# Reading an antibody interface on a Bifidobacterium ATPase

The starting design is an antibody Fv that sets loops from both chains against an ATPase (AAA superfamily)-like protein from Bifidobacterium. All structures and outcomes here are computed, not measured, with each effect resting on how a model rates the predicted interface.

Target sequence: MESADQLFTSQYRGNLYENMVVVEIVKRYQALGREPKLFYWRDSNKKEIDLIIEKGGRPLYAVEVKSSSSFNPKSFEILEDLAPDFGLPVDNRFVVYGGDESFATSHGQVIGITDLGRLVG

Starting design: VH: EVQLQQSGAELVKPGASVKLSCTSSGFTFTDYAMQWVKQRPEEGLEWIGRIVPRTGKTKYDPKFQGKATITVDTSSNTAYLQLNSLTSEDTALYYCTRPPVGGSSVYDYWGQGTLVTVSA VL: DIQMTQSPASLSASVGETVTITCRASGNANMFLSWFQQKQGKSPQLLVYSASYLLDGVPSRFSGSGSGTQYSLKINSLQPEDFGTYYCQHLYYGLFTFGGGTKLEIK

The two are predicted to dock like this:
């Protein structure tokens, strides 16, 4: 991935956006002198959480990443299905999207790209 | 403070069904998966399955498909394990448990166990 | 589907000895491995999570280690309260699998 002009599919664009979000989260941890522990999760039904952030050897946050600038409430569906297995309450479930607004919902927290510092735990 | 209180011991006949309960307190019931674990004498622990209380969605170990049914009543913070078509192989101690969890402090929580005895 | 092979199945040791219990996963466990202690007549209790992290209140004589497919629980300088059965457990794709257990008995 050398530039944005090389994006051709929603799958390809989604993967690029996910990588950018992960890099920005790592940078914010490193600015505090910390190295975050991050991983991808897939269950036996091939349902996936894009990012789990750990602290002290435990899952801390579960994050879905969407490239759309419009928030879709259905983006929390996978977190509702999988985050309870990690013991992550609603406040620790995040959707990062391409828009600028950040706000809480009854399903978890919606984070715009400028507010990724909220994912430093 | 966190407690998982299980129903009392059961003595049942082969071919019957039984429904065990696990009532929770001290945490937000709908935020955490509830699991069931079987332990026969001289056998180890066997994971049966789990339920997400908010959605009612379940997962089972393949060995328990058709044998076990896990349900919840969120109004009473109670999970249930139903066992069907009981045989002597179902004689065991059954635990409910909340899995190891994230957050700032983690305590693994288990109910006290419910003994099910299947006897002719 | 990950299989957990725990060894040894039983172990006799004296107070003051150091013992090691192992778990082998059939595939990469990705550090989602826990160790439980079960004393006779009691529910299992978590000791170690994420392969190497001790739960608060667990004595420092316990240590977990490993990565990939090989994991160990080490108990230094055994105490009388350490005798019982130990289980490893792995979370894999939303399914939990226990090892077969290790019964630790006083010699």
């Amino acid at each position: 991935m050398e530039s944005a002009d090389q994006l051709f599919t929603s799958q390809y664009r989604g993967n690029l956006y996910e990588n950018m979000v992960v890099v920005e989260i790592v940078k914010r941890y490193q600015a505090l002198g910390r190295e975050p522990k991050l991983f991808y999760w897939r269950d036996s039904n091939k349902k996936e959480i894009d990012l789990i952030i750990e602290k002290g050897g435990r899952p801390l946050y579960a994050v879905e990443v969407k490239s759309s600038s419009s928030f879709n409430p259905k983006s929390f569906e996978i977190l509702e299905d999988l985050a309870p297995d990690f013991g992550l309450p609603v406040d620790n479930r995040f959707v990062v999207y391409g828009g600028d607004e950040s706000f809480a919902t009854s399903h978890g927290q919606v984070i715009g790209i400028t507010d990724l510092g909220r994912l430093v735990g | 403070e966190v407690q998982l209180q299980q129903s009392g011991a059961e003595l049942v006949k082969p071919g019957a069904s039984v429904k065990l309960s696990c009532t929770s307190s001290g945490f937000t019931f709908t935020d955490y998966a509830m699991q069931w674990v079987k332990q026969r004498p001289e056998e180890g622990l066997e994971w049966i399955g789990r339920i997400v209380p908010r959605t009612g969605k379940t997962k089972y170990d393949p060995k328990f498909q058709g044998k076990a049914t896990i349900t919840v009543d969120t109004s009473s913070n109670t999970a249930y394990l139903q066992l069907n078509s009981l045989t002597s192989e179902d004689t065991a101690l059954y635990y409910c448990t909340r899995p190891p969890v994230g957050g700032s402090s983690v305590y693994d929580y288990w109910g006290q166990g419910t003994l099910v005895t299947v006897s002719a | 589907d990950i299989q957990m092979t725990q060894s040894p199945a039983s172990l006799s040791a004296s107070v003051g000895e150091t013992v090691t219990i192992t778990c082998r996963a059939s595939g990469n466990a990705n550090m989602f491995l826990s160790w439980f202690q079960q004393k006779q007549g009691k529910s299992p209790q978590l000791l170690v999570y994420s392969a190497s992290y001790l739960l608060d209140g667990v004595p420092s004589r316990f240590s977990g280690s490993g990565s990939g497919t090989q994991y160990s629980l080490k108990i230094n300088s055994l105490q009388p309260e350490d005798f019982g059965t130990y289980y490893c457990q792995h979370l894999y794709y939303g399914l939990f699998t226990f090892g077969g257990g290790t019964k630790l008995e006083i010699k």

The prefixes H: and L: mark the antibody's heavy and light chains, and residues without a prefix belong to the target. Numbering runs sequentially along each chain.

CDR-H1 and CDR-H2 lie along the stretch from Glu80 to Arg93, with H:Arg50 and H:Lys59 forming salt bridges to Asp85. CDR-H3 reaches Arg58, Pro59 and Phe86. In the light chain, L:Phe32 and L:Leu91 rest on Trp41 and Phe86, while CDR-L2 covers Gly56 and Gly57. Each trial is compared with the parent sequence, meaning the best design so far.

## The loops around the site

Q: Trial 1 combines H:R54H/H:T55Y/L:Y93Q. What happens?

A: It ranks far worse, and the model cannot place it reliably. In the parent sequence, H:Arg54 pairs with Glu80, H:Thr55 grazes that residue, and L:Tyr93 lies against Asp43 and Ser44. Both ends of the interface change together, so no single swap can be blamed.

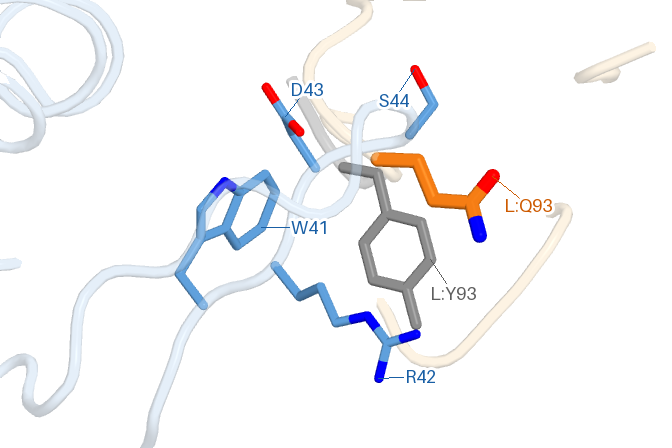
L:Y93Q beside Trp41, Arg42, Asp43 and Ser44, with the old side chain gray, the new one orange and target residues blue. Dashes in these pictures mark polar contacts in a single prediction; the text goes by what most predictions agree on, which may be fewer bonds.

Q: How does H:G102Y/L:L91D/L:Y93G fare in trial 2?

A: Predicted binding is about the same, so the parent sequence stays. H:Tyr102 trades glycine's backbone hydrogen bond to Phe86 for packing on Lys55, Arg58 and Leu60. L:Asp91 gives up most of leucine's contact with Trp41 and Phe86, while L:Gly93 bonds to the Ser44 backbone. Gains and losses may cancel.

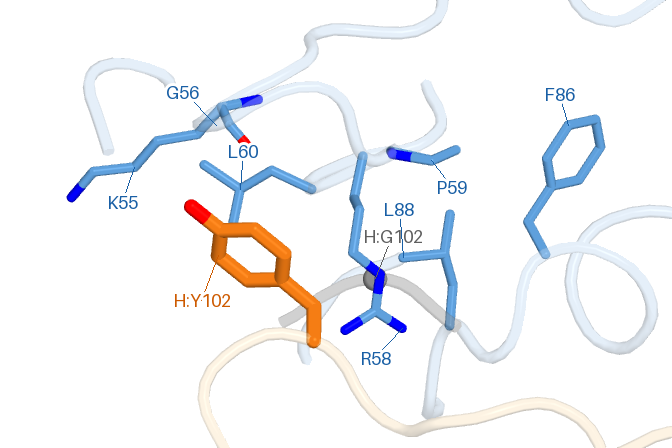
H:G102Y near Lys55, Arg58, Leu60 and Phe86.

Q: What does H:A33L/L:S50Y/L:L95M do in trial 3?

A: The variant is far less likely to bind, by the model, and has no dependable pose. H:Ala33 and L:Ser50 originally sit close enough to hydrogen-bond with the backbones of Pro84 and Gly57, respectively, so larger side chains may not fit. L:Leu95 has no lasting contact to lose.

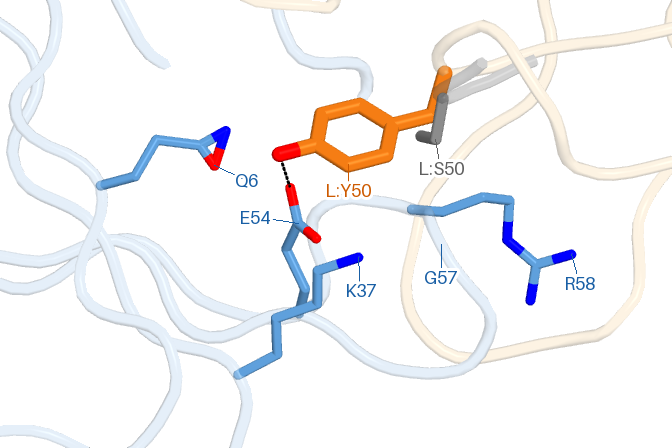
L:S50Y near Glu54, Gly57 and Arg58.

Q: Trial 4 introduces H:R50P/L:F32M/L:S50D. How does it compare?

A: It comes out far behind in the prediction, with its placement uncertain. The swaps remove the arginine that pairs with Asp85, the ring against Phe39, Trp41 and Phe86, and the serine on Gly57. Proline could also distort the heavy-chain backbone.

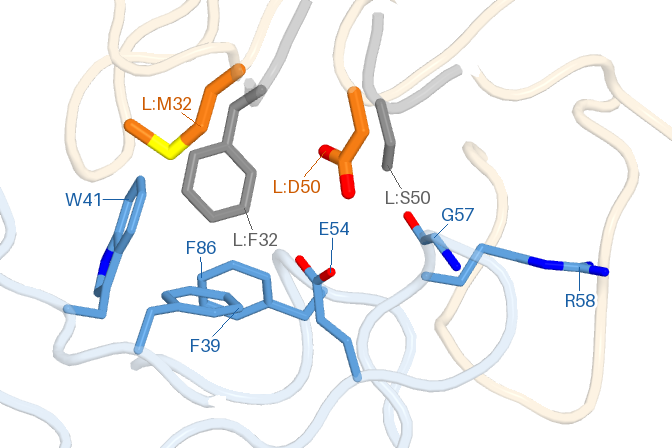
L:F32M/L:S50D, overlaid on the earlier pose, near Phe39, Trp41, Gly57 and Phe86.

Q: What follows from H:V52F/H:G102L/L:Y92K in trial 5?

A: Predicted binding is much weaker, and no convincing pose emerges. In the parent sequence, H:Val52 touches Pro84, H:Gly102 bonds to the Phe86 backbone, and L:Tyr92 brushes Trp41. Crowding at Pro84 is one possible cause. Bulk alone at H:102 is less persuasive, since tyrosine is accommodated there in trial 2.

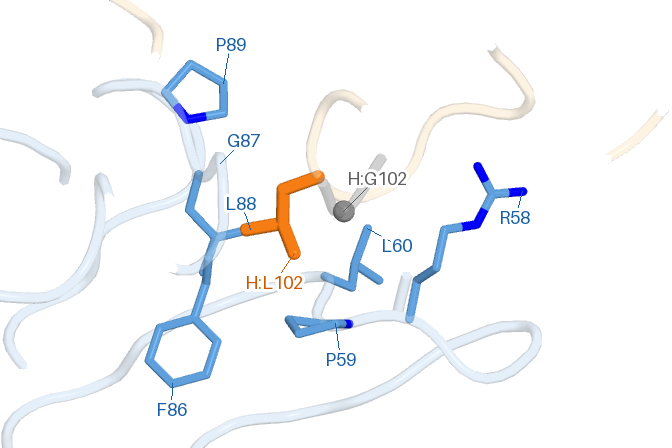
H:G102L, overlaid on the earlier pose, near Arg58, Pro59 and Phe86.

## The surface around Phe86

Q: Trial 6 makes one swap, H:V101W. What is its effect?

A: It outperforms the parent sequence in silico and is carried forward. Valine in this CDR-H3 position only skims Arg58, Phe86 and Gly87, whereas tryptophan packs against Pro59 and Phe86. Its broad ring probably covers nonpolar surface that valine cannot reach. The gain comes even though H:Arg54 loses its bonds to Glu80 and Ser106.

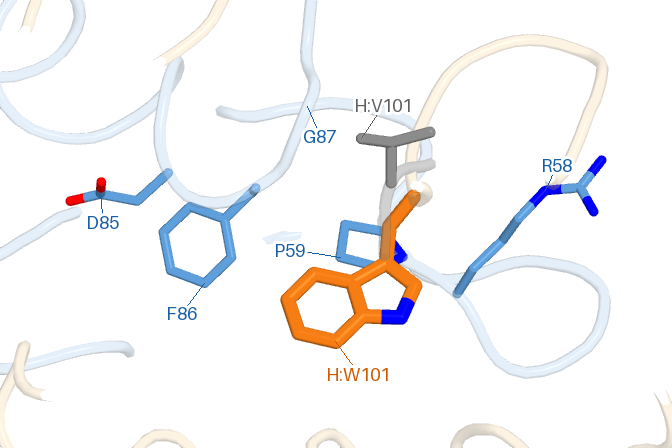
H:V101W near Arg58, Pro59 and Phe86.

Q: Where does H:S104D/L:L91F/L:G94E land in trial 7?

A: It ranks better, and all three swaps join the parent sequence. Leucine at L:91 now touches just Trp41, while phenylalanine reaches Asp85 and Phe86 too. H:Asp104 keeps serine's backbone hydrogen bond to Arg58, and L:Glu94, like the glycine before it, makes only glancing contacts. The larger ring is a plausible contributor, but is not tested alone.

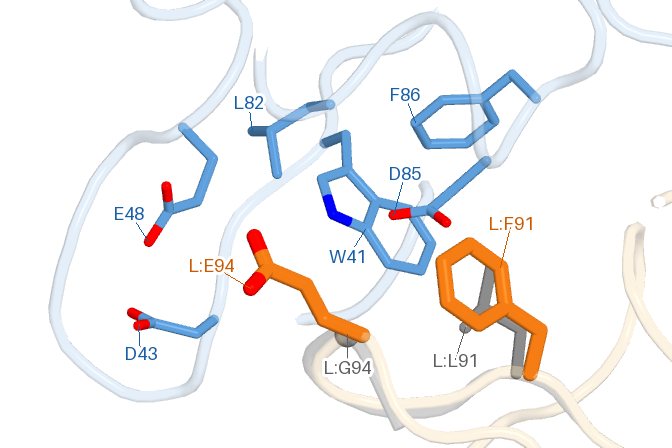
L:L91F/L:G94E near Trp41, Leu82, Asp85 and Phe86.

## The Trp41 and Glu54 face and its surroundings

Q: What comes of L:M31I/L:F32Y/L:E94G in trial 8?

A: The prediction is essentially unchanged, and the swaps are not kept. In CDR-L1, L:Tyr32 hydrogen-bonds to Glu54 but lacks phenylalanine's packing on Trp41, Pro59 and Phe86. L:Ile31 loses methionine's contacts with Phe39 and Glu54, and L:Gly94 merely grazes Asp85. The new bond may offset the lost packing.

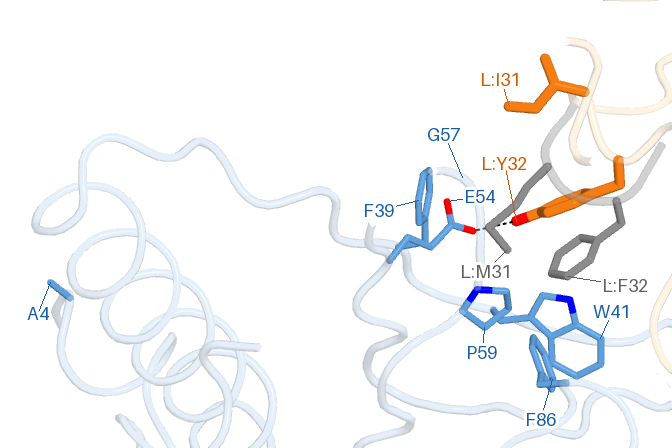
L:M31I/L:F32Y near Phe39, Trp41, Glu54 and Phe86.

Q: How does trial 9, L:M31F/L:F91D/L:Y93L, turn out?

A: It underperforms badly in silico, with no trustworthy pose. The replaced residues cover Phe39 and Glu54 (L:Met31), Trp41, Asp85 and Phe86 (L:Phe91), and Asp43 and Ser44 (L:Tyr93). A carboxylate among aromatic rings and beside Asp85 looks unfavorable, yet trial 2 tolerates L:Asp91, so any penalty seems to depend on its surroundings.

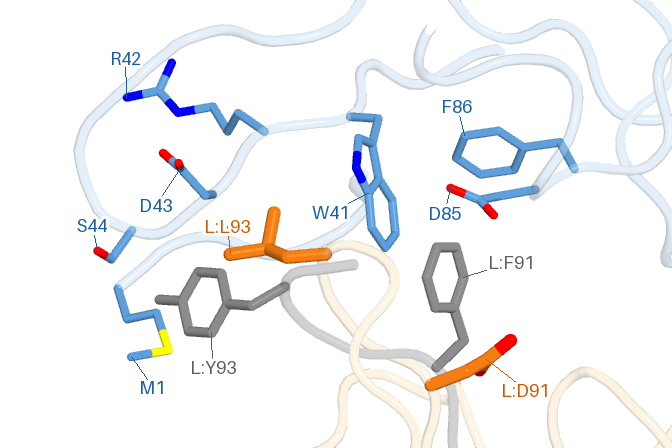
L:F91D/L:Y93L, overlaid on the earlier pose, near Trp41, Asp43, Asp85 and Phe86.

Q: Trial 10 brings in H:R54K/H:G102Y/L:Y92F. What is the result?

A: It ranks far worse. H:Lys54 forms a salt bridge with Glu80, but H:Tyr102 only brushes Gly87 and Pro89, and L:Phe92 loses a faint contact with Trp41. H:Trp101 also comes off Phe86, and L:Phe32 off Pro59. Tyrosine at H:102, tolerated earlier, may now disturb the neighboring tryptophan.

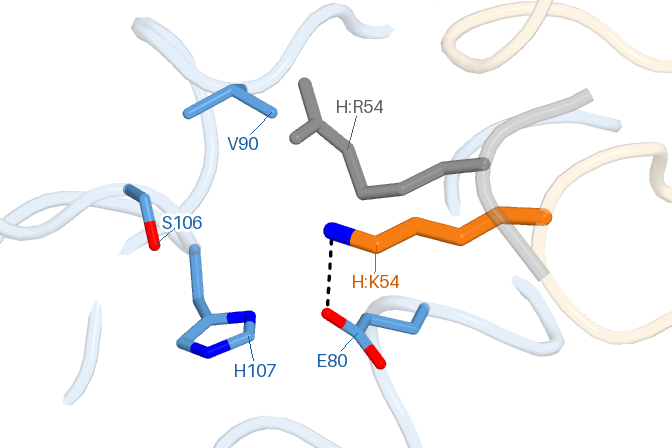
H:R54K near Glu80, Val90 and Ser106.

Q: What does trial 11 show with H:D108S/L:M31I/L:F32Y?

A: Predicted binding is stronger, making this the new parent sequence. L:Tyr32 hydrogen-bonds to Glu54 while also packing on Phe39, Trp41, Pro59 and Phe86. L:Ile31 again loses methionine's contacts, and neither residue at H:108 steadily touches the target.

The same light-chain pair gives no gain in trial 8. The difference therefore involves H:Ser108, the retained L:Glu94 or both, and the contacts do not settle which.

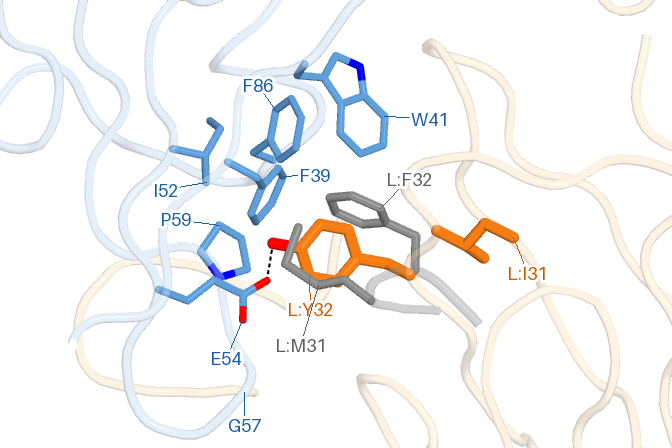
L:M31I/L:F32Y near Phe39, Trp41, Glu54, Pro59 and Phe86.

## Arg58 and the neighboring patches

Q: In trial 12, how does CDR-H3 respond to H:D104F/H:S105T/H:V106M?

A: The design falls far behind in the prediction. H:Phe104 only grazes Asn92, and the backbone hydrogen bonds to Arg58 from both H:103 and H:104 disappear. H:Thr105 and H:Met106 meet Arg58 much as their predecessors do. The bulkier loop may no longer present its backbone to the arginine.

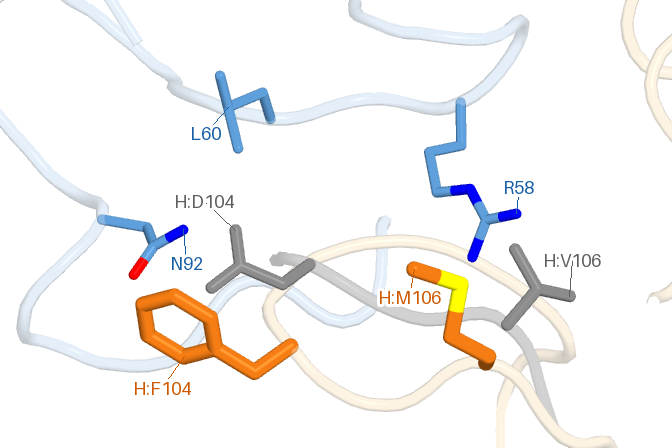
H:D104F/H:V106M near Arg58, Leu60 and Asn92.

Q: What does the lone CDR-H1 swap H:D31S do in trial 13?

A: By the model, the variant is less likely to bind, so aspartate stays. Serine keeps the contact with Pro89 and the backbone bond to Arg93, but loses both packing on Val90 and the hydrogen bond to its backbone. The shorter, neutral side chain probably cannot reach that far.

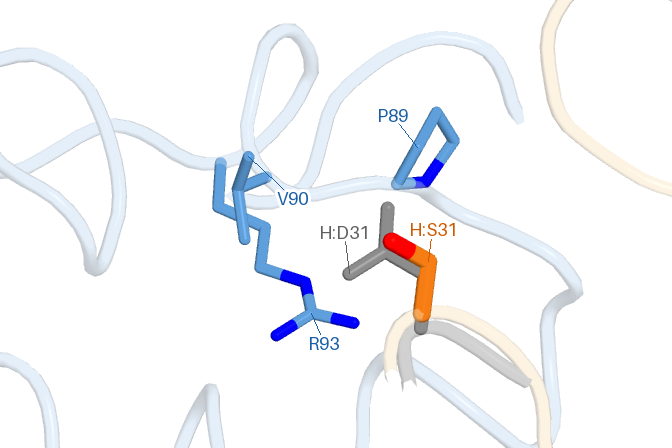
H:D31S near Pro89, Val90 and Arg93.

Q: Trial 14 lengthens a side chain with H:D104E. Does it matter?

A: It ranks level with the parent sequence and is not adopted. Both residues bond to Arg58 through their backbone, which probably explains why an extra methylene makes little difference.

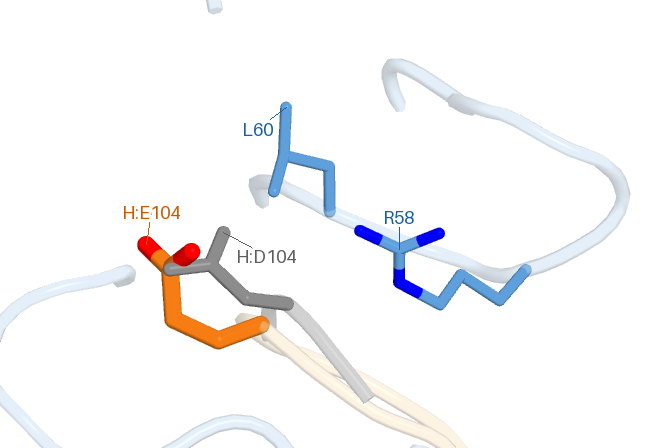
H:D104E near Arg58 and Leu60.

Q: How does H:D104N/H:S105Y/L:Y92R compare in trial 15?

A: Predicted binding holds about steady, and the parent sequence remains. H:Asn104 preserves the backbone bond to Arg58, suggesting that negative charge is not essential there. H:Tyr105, like serine, scarcely meets Arg58. L:Arg92 loses a light touch on Trp41, and nearby hydrogen bonds to Trp41 and Ser44 vanish without evident net cost.

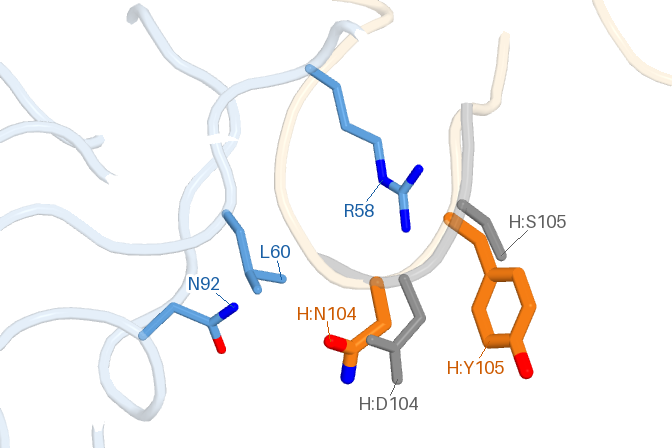
H:D104N/H:S105Y near Arg58, Leu60 and Asn92.

Q: Trial 16 restores three starting residues with H:D104S/L:Y32F/L:F91L. What happens?

A: It underperforms in silico. L:Phe32 lacks the hydroxyl that bonds to Glu54, and L:Leu91 keeps Trp41 and Phe86 but loses Asp85. H:Ser104 still bonds to Arg58, so the light-chain swaps are the likelier cause, though neither is isolated. A new salt bridge from H:Lys57 to Asp81 does not make up the difference.

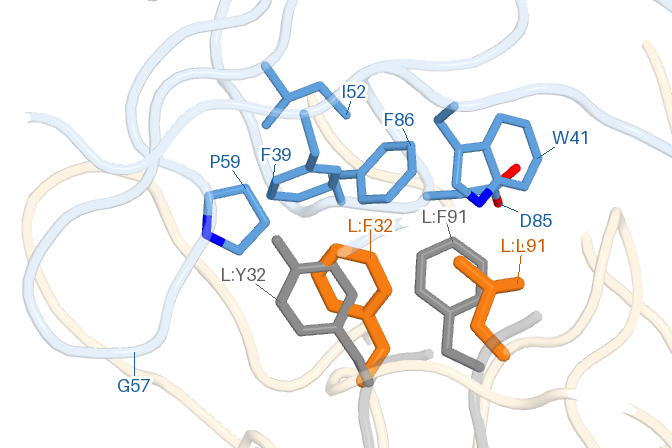
L:Y32F/L:F91L near Phe39, Trp41, Asp85 and Phe86.

## The whole interface

The best design comes from trial 11 and carries H:V101W/H:S104D/H:D108S/L:M31I/L:F32Y/L:L91F/L:G94E. It ranks far better than the start, and the model is confident about its interface.

Final design: VH: EVQLQQSGAELVKPGASVKLSCTSSGFTFTDYAMQWVKQRPEEGLEWIGRIVPRTGKTKYDPKFQGKATITVDTSSNTAYLQLNSLTSEDTALYYCTRPPWGGDSVYSYWGQGTLVTVSA VL: DIQMTQSPASLSASVGETVTITCRASGNANIYLSWFQQKQGKSPQLLVYSASYLLDGVPSRFSGSGSGTQYSLKINSLQPEDFGTYYCQHFYYELFTFGGGTKLEIK

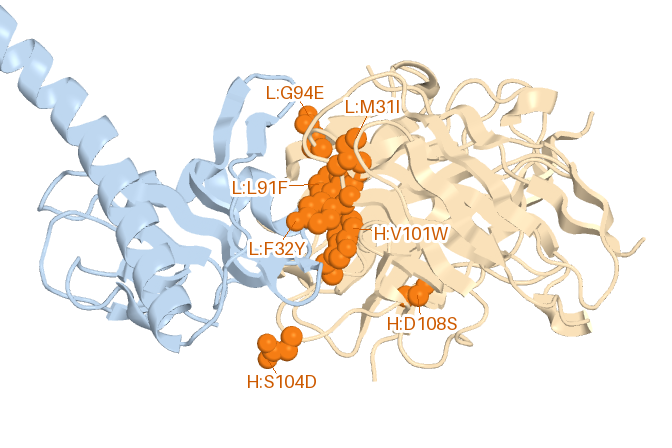
The final complex, with the target pale blue, the binder pale orange and side chains that differ from the start as orange spheres.

The predictions favor aromatic side chains over the patch formed by Phe39, Trp41, Pro59 and Phe86. Tryptophan at H:101 has the most direct support. Phenylalanine at L:91 and tyrosine at L:32, whose hydroxyl reaches Glu54, are supported only in combination with other swaps.

Around that patch, the model prefers aspartate to serine at H:31, beside Val90. H:104 appears to need a polar residue that preserves the backbone bond to Arg58. The best design also keeps H:Arg50 paired with Asp85, and compact residues at H:33, H:52 and L:50 against Pro84 and Gly57.

Combinations that enlarge those compact residues, remove H:Arg50 or add bulky nonpolar groups at H:104 and H:106 rank poorly and are best avoided. The predictions also argue against gaining a peripheral salt bridge at the expense of packing on Phe86.